The target is a FLYWCH-type domain-containing protein from butterflies (Papilionoidea), and the sequence used here may be just one domain of it.

Target sequence: MNDDGEANFIPTRKGSMLLVHNGYAFRLKNKLAYGKKQWYCTSRMKTGCHVDVTTVIHRHQNIVNRVRNTHNHPPPGFYRRTDGSFKIV

The starting binder is a 68-residue helical minibinder: MKEEVLKKFSREKVSKLMLYAYDGDMDEPDDIIEFYAMLGAMSEEKFDAVYADAEKWYNETQARKAAQ

In silico complex, binder last:
């Protein structure tokens, strides 16, 4: 098992999942064929950050397949609420 | 701020930007406040560039859904 390639996720209060990669958070923006998904940095509008992550399904797991571009902002803060959901600060 | 943003930009465009930014995943009232504050601080040039990006994403997303 190689969990270096495995995608990490945190839940939001509304029940959706954000992808976490290298301390940055990403929202799902495109569902592609065969379980491939494209995720945009949550700071895309705020800072013009165009980093995206592509995940694929492999052996029933989401695997980080590709990361494009470089962040133009520092990693955000993550605050875990008592109900287990996360807020990006 | 929401009233000011909606007067300055159309409701349709702002709604599309909200889908682009959050896709319905606004967690808290302060997310809504932050969203409108961000838009209210934008120049028209910045808004137009951001909206063009959002419109492209929206159109591609709708085309993809229609093909499914």
């Amino acid at each position: 098992m190689n969990d270096d390639g495995e995608a990490n996720f945190i839940p939001t209060r509304k029940g959706s999942m954000l992808l976490v990669h290298n301390g940055y958070a990403f929202r799902l923006k495109n569902k592609l064929a065969y379980g491939k998904k494209q995720w945009y940095c949550t700071s895309r509008m705020k800072t013009g950050c165009h980093v995206d992550v592509t995940t694929v399904i492999h052996r029933h797991q989401n695997i980080v397949n590709r990361v494009r571009n470089t962040h133009n902002h520092p990693p955000p803060g993550f605050y875990r609420r008592t109900d287990g959901s996360f807020k990006i600060v | 701020m929401k009233e000011e943003v909606l007067k300055k930009f159309s409701r349709e465009k702002v709604s599309k930007l909200m889908l682009y930014a959050y896709d319905g995943d606004m967690d808290e009232p302060d997310d809504i406040i932050e969203f409108y504050a961000m838009l209210g601080a934008m120049s028209e040039e910045k808004f137009d560039a951001v909206y063009a990006d959002a419109e492209k994403w929206y159109n591609e997303t709708q085309a993809r859904k229609a093909a499914q």

The target's site is rich in positive charge. Its strands supply Thr12, Ser16, Arg27 through Leu32, Tyr40, Arg81 and Lys87, its loops add Arg13, Lys14, Gly48 and His50, and a helical stretch runs from Arg44 through Met45 to Thr47.

All structures and effects described here come from computer prediction, and none has been confirmed by experiment. Each mutant is built on and compared with the template, meaning the best design so far, which is initially the starting binder. Edits are always to the binder.

The mutant with Tyr22Lys, Asp30Glu and Thr61Ile is predicted to bind much more weakly. In the template, Tyr22 on helix 2 rests against target Arg27, Asp30 on helix 3 forms a salt bridge with target Lys87, and Thr61 on helix 4 grazes target Lys29 and Asn30. The mutant cannot be placed reliably on the target. A lysine beside Arg27 could be repelled, but the three effects cannot be separated.

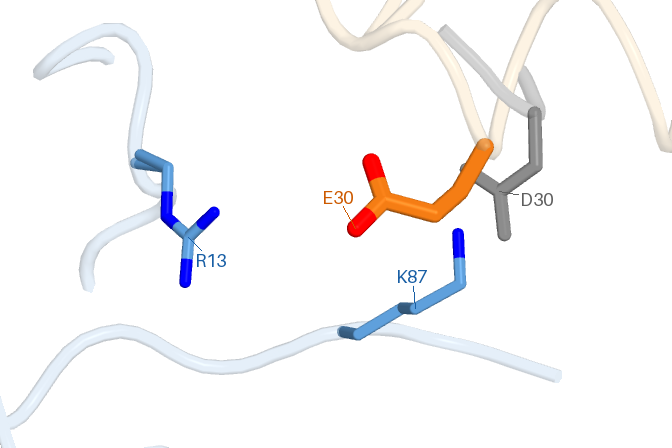
Asp30Glu near target Arg13 and Lys87, with the old side chain in gray, the new one in orange and target residues in blue. Dashes in these pictures mark polar contacts in a single prediction; the text goes by what most predictions agree on, which may be fewer bonds.

Leu19Phe sharply lowers predicted affinity. Leu19, on helix 2, hydrogen-bonds to target Lys29 through its backbone, and the mutant has no dependable bound structure. Phenylalanine has the same backbone, so the contacts do not explain the loss. The ring may disturb the binder's own packing.

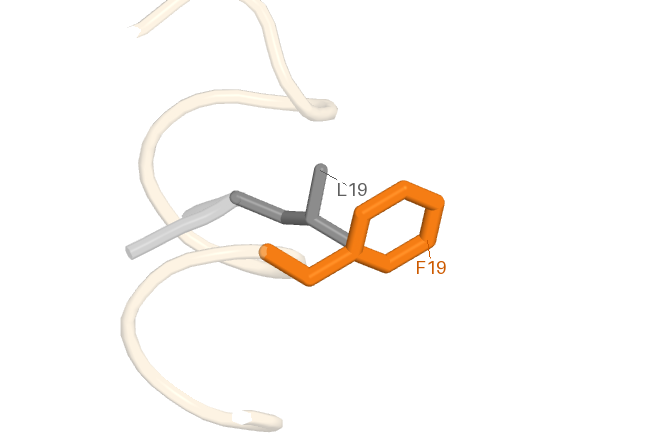
Leu19Phe overlaid on the template's pose, with no target residue near enough to draw.

Together, Ala21Met, Tyr22Phe and Val50Tyr are predicted to impair binding severely. Ala21 on helix 2 makes a backbone hydrogen bond to target Arg27, Tyr22 lies against that arginine, and Val50 on helix 4 contacts target Met45. No convincing complex emerges. The bulk added at 21 and 50 may crowd the interface, though no edit is isolated.

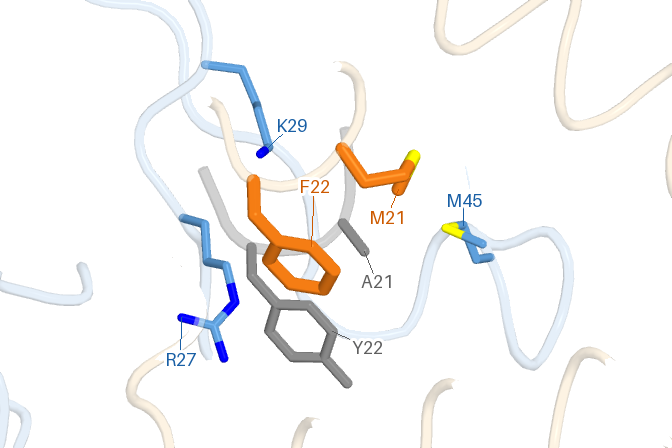
Ala21Met and Tyr22Phe overlaid on the template's pose, with target Arg27, Lys29 and Met45.

With Trp57His, predicted affinity falls steeply. Trp57, on helix 4, leans on target Lys29 and hydrogen-bonds to its backbone and to target Asn30. The mutant's placement is uncertain. Histidine can donate a hydrogen bond, but its smaller ring probably lacks the indole's reach and nonpolar surface.

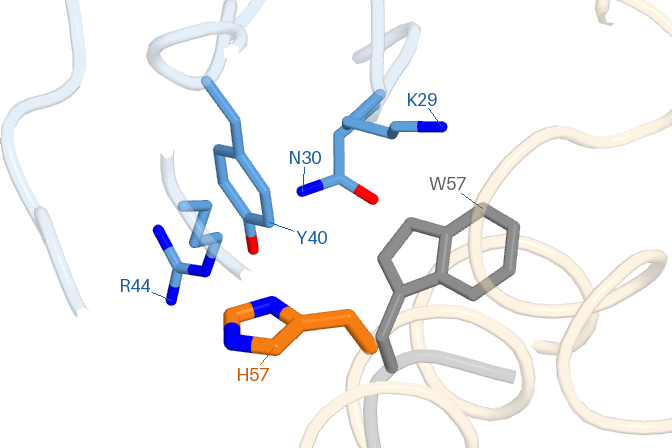
Trp57His overlaid on the template's pose, with target Lys29, Asn30, Tyr40 and Arg44.

The combination of Met26Ile, Gly40Ala and Lys46Arg is predicted to bind more tightly. On helix 4, the binder's Lys46 only skims the target, whereas Arg46 hydrogen-bonds to the backbone of target Met45. The backbone bond from loop residue Met26 to target Lys14 goes, and Ile26 has no lasting contact. Position 40, on helix 3, makes no stable target contact with either residue.

Elsewhere, binder Tyr20 shifts its packing from target Arg44 to Lys29, binder Asp25 settles against target Lys14, and binder Leu19 loses its backbone bond. Arginine's longer reach could help, as could alanine's preference for helices, but neither can be credited alone. This mutant becomes the template.

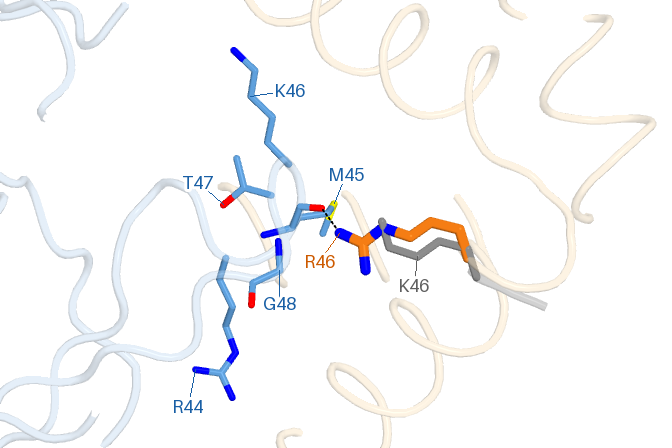
Lys46Arg beside the target stretch from Arg44 to Gly48.

Asp30Ser, Phe35Tyr and Arg64His in one mutant cause a large drop in predicted affinity. On helix 3, Asp30 now only brushes target Lys87, and Phe35 brushes target Met45. Arg64, on helix 4, hydrogen-bonds to target Asn30 and lies against Asn30 and Leu32. No reliable complex is found. Histidine may be too short to replace that arginine, although the other edits could also be responsible.

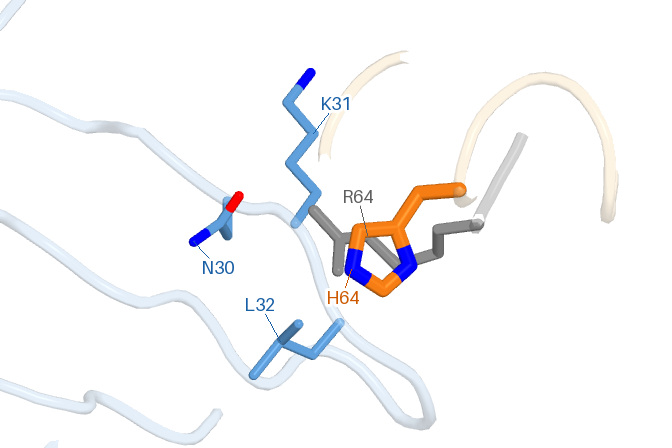
Arg64His overlaid on the template's pose, with target Asn30, Lys31 and Leu32.

The Trp57Phe mutant is predicted to bind far more weakly. Phe57 still packs against target Lys29 and Tyr40, as the template's tryptophan does, and it also touches Asn30. However, the hydrogen bonds to the Lys29 backbone and to Asn30 are gone. Taken with the histidine result, this suggests the position needs both a large ring and a well-placed hydrogen-bond donor.

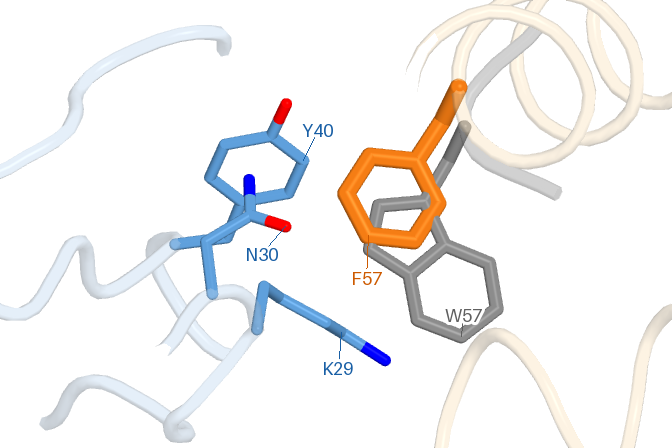
Trp57Phe with target Lys29, Asn30 and Tyr40.

Phe35Leu is predicted to impair binding. Either residue makes only glancing contact with target Met45, and the differences lie elsewhere. Binder Trp57 loses its bond to the target Lys29 backbone, Tyr20 slips from Lys29 back to Arg44, and Asp25 leaves Lys14. Binder Leu19 regains its backbone bond and Asp53 meets target His50. Phenylalanine may help indirectly, by holding the binder's helices in position.

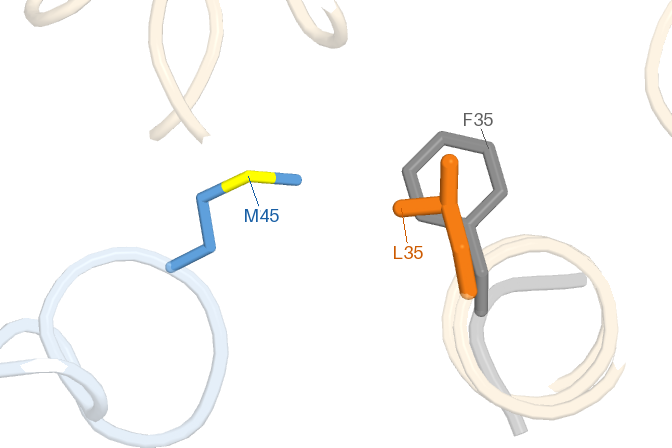
Phe35Leu with target Met45.

Predicted affinity is far lower for the mutant carrying Leu19Phe, Asp25Ser and Arg64His. In the template, Leu19 grazes target Lys29, loop residue Asp25 rests on target Lys14, and Arg64 engages target Asn30 and Leu32. The mutant finds no well-defined position. Leu19Phe alone was very damaging in the starting binder, so this result says little about the other two edits.

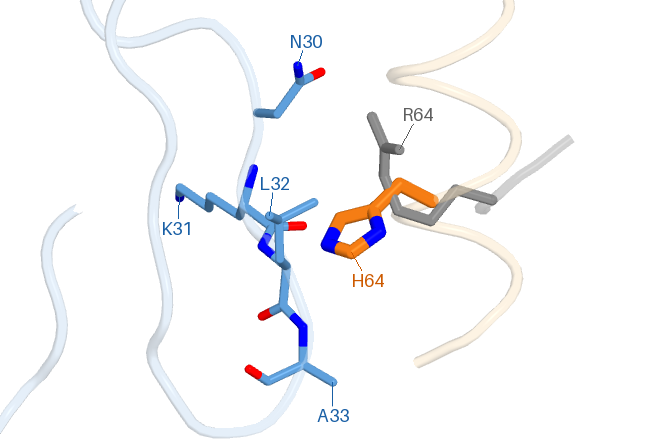
Arg64His overlaid on the template's pose, with target Asn30 through Ala33.

Val50Ile is predicted to weaken binding. Isoleucine sits against target Met45 just as valine does, while binder Asp25 loses its contact with target Lys14. The extra carbon gains no new partner and may nudge the binder out of position.

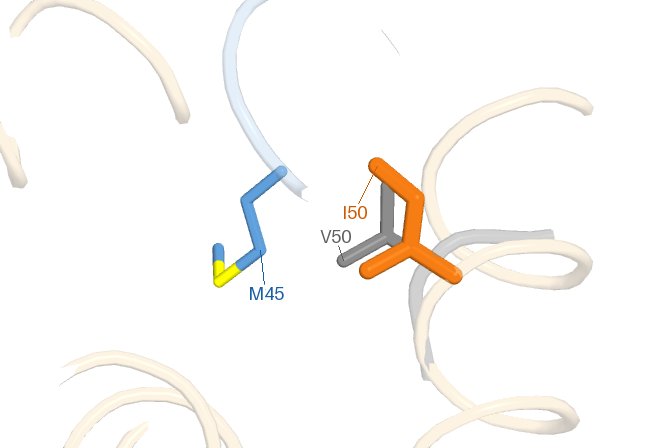
Val50Ile with target Met45.

Predicted affinity drops sharply with Asp53Asn. Asp53, on helix 4, forms a salt bridge with target Arg44, and the mutant yields no trustworthy complex. Asparagine is nearly the same size and shape, which points to the negative charge as the feature that matters.

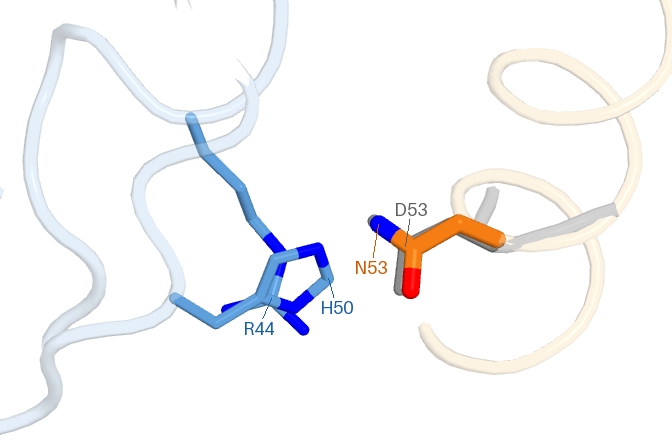
Asp53Asn overlaid on the template's pose, with target Arg44 and His50.

The Asp31Ser mutant is predicted to bind much more weakly. Asp31, on helix 3, has only marginal contact with target Lys87, yet the mutant's binding mode is uncertain. So faint a contact does not account for the effect. Longer-range attraction to the positively charged site may contribute.

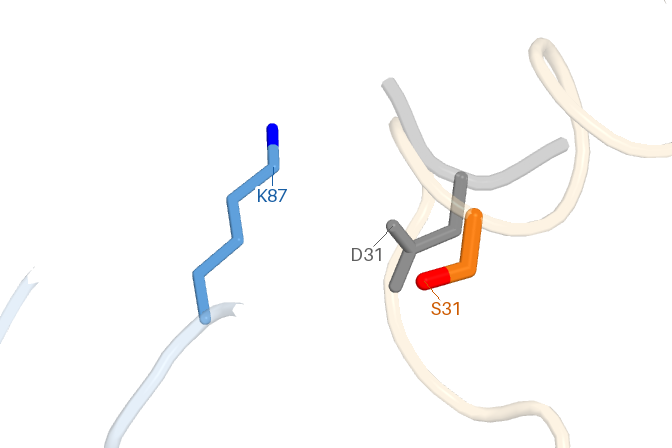
Asp31Ser overlaid on the template's pose, with target Lys87.

Tyr20Arg is predicted to impair binding greatly. Tyr20, on helix 2, packs against target Lys29 and Tyr40, hydrogen-bonds to target Arg44, and bonds through its backbone to Lys29. The mutant has no credible bound structure. Arginine removes the ring and puts positive charge between two basic target residues, both of which are likely to be costly.

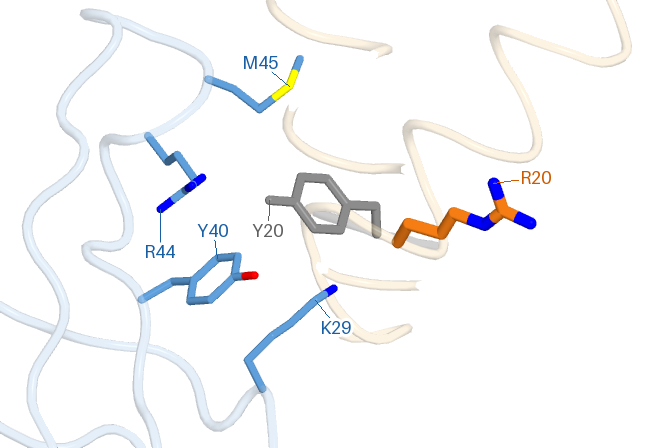
Tyr20Arg with target Lys29, Tyr40, Arg44 and Met45.

With Arg46Pro, predicted affinity falls. The hydrogen bond to the backbone of target Met45 disappears, and proline makes no persistent contact. A salt bridge from binder Glu34 to target Lys46 and packing of binder Phe35 on Met45 appear, but seemingly do not compensate. Proline may also strain helix 4, so the lost bond need not be the whole cause.

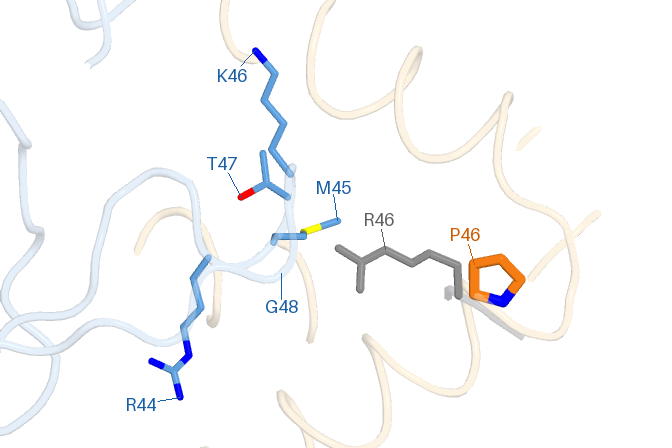
Arg46Pro beside the target stretch from Arg44 to Gly48.

The Tyr20Met mutant is predicted to bind more weakly. Methionine keeps the backbone bond to target Lys29 but loses the packing on Lys29 and Tyr40 and the hydrogen bond to Arg44. Binder Ala21 switches its backbone bond from target Arg27 to Lys29, and Phe35 closes on Met45. Binder Asp25 and Arg64 lose their packing on target Lys14 and Asn30, respectively. A neutral chain appears less harmful here than arginine, but still falls short of tyrosine's ring and hydroxyl.

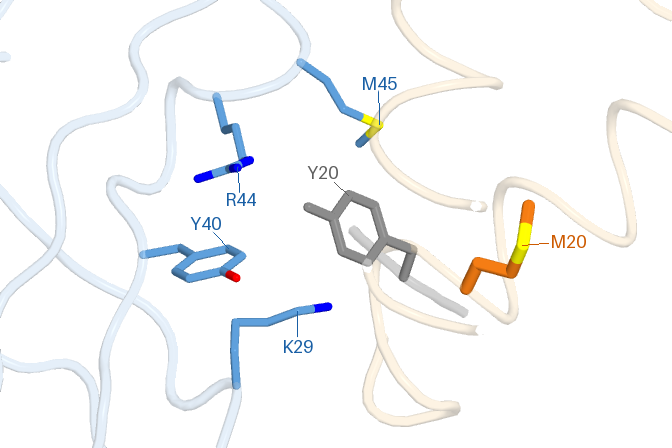
Tyr20Met with target Lys29, Tyr40, Arg44 and Met45.

Val50Ala is predicted to improve binding. Alanine scarcely reaches target Met45, which valine packed against, but binder Met42 now contacts that methionine, and binder Asp27 gains a hydrogen bond to the backbone of target Lys14. Since isoleucine moved the prediction the other way, a small side chain probably lets the binder seat better around Met45. Alanine also suits a helix better than valine does. This mutant becomes the template.

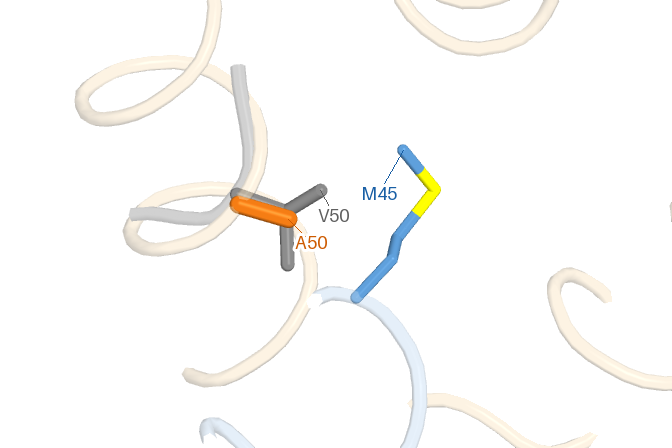
Val50Ala with target Met45.

Combining Tyr20Lys, Ala21Gly and Asp25Arg lowers predicted affinity drastically. In the template, Tyr20 keeps its earlier partners, and both it and Ala21 touch target Met45. Asp25 hydrogen-bonds to target Thr12 and Ser16 and forms a salt bridge with Arg27. The mutant cannot be positioned with confidence. Added positive charge probably repels this basic surface, and glycine may loosen helix 2, but the individual shares are unknown.

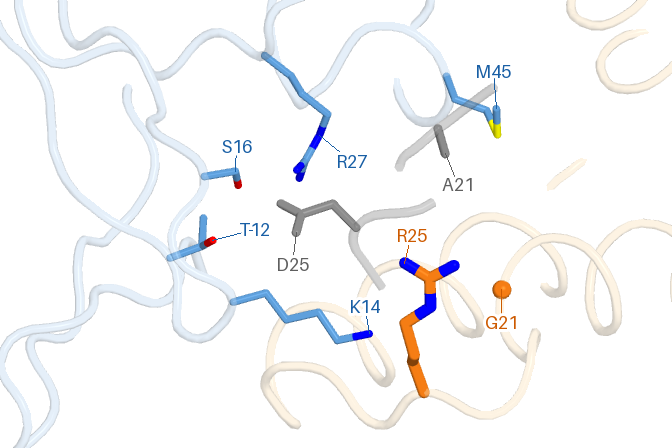
Asp25Arg and Ala21Gly overlaid on the template's pose, with target Thr12, Lys14, Ser16, Arg27 and Met45.

The best design carries Met26Ile, Gly40Ala, Lys46Arg and Val50Ala. It is predicted to bind much more tightly than the starting binder, and its interface is modelled with confidence.

Its sequence is: MKEEVLKKFSREKVSKLMLYAYDGDIDEPDDIIEFYAMLAAMSEERFDAAYADAEKWYNETQARKAAQ

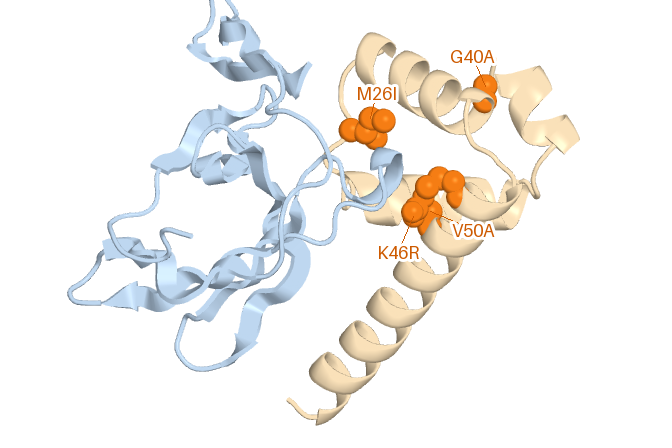
The whole final complex, with the target in pale blue, the binder in pale orange and side chains that differ from the start as orange spheres.

Against this target, the predictions favor a binder with aromatic, hydrogen-bonding side chains around target Lys29 and Tyr40. Tyrosine at binder position 20 also reaches target Arg44, and tryptophan at 57 bonds to the Lys29 backbone and Asn30. Neither accepts the replacements tried.

They also favor acidic residues facing the basic site. The single-edit evidence is for binder Asp53, opposite target Arg44, and Asp31, which bridges to target Lys87 in the best design. Binder Asp25, Glu28 and Glu34 pair with target Arg27, Arg13 and Lys87, respectively, though none is tested alone.

Target Met45 is best surrounded by nonpolar contacts from binder Leu17, Tyr20, Ala21, Met38 and Met42, with a small residue at 50. Arginines at binder positions 46 and 64 supply hydrogen bonds to the target's Met45 backbone and Asn30, although their separate value is less certain.

The predictions argue against positive charge at 20, smaller rings at 57, neutralizing 31 or 53, added bulk at 19 or 50, leucine at 35 and proline at 46. Even positions that hardly touch the target can change predicted affinity.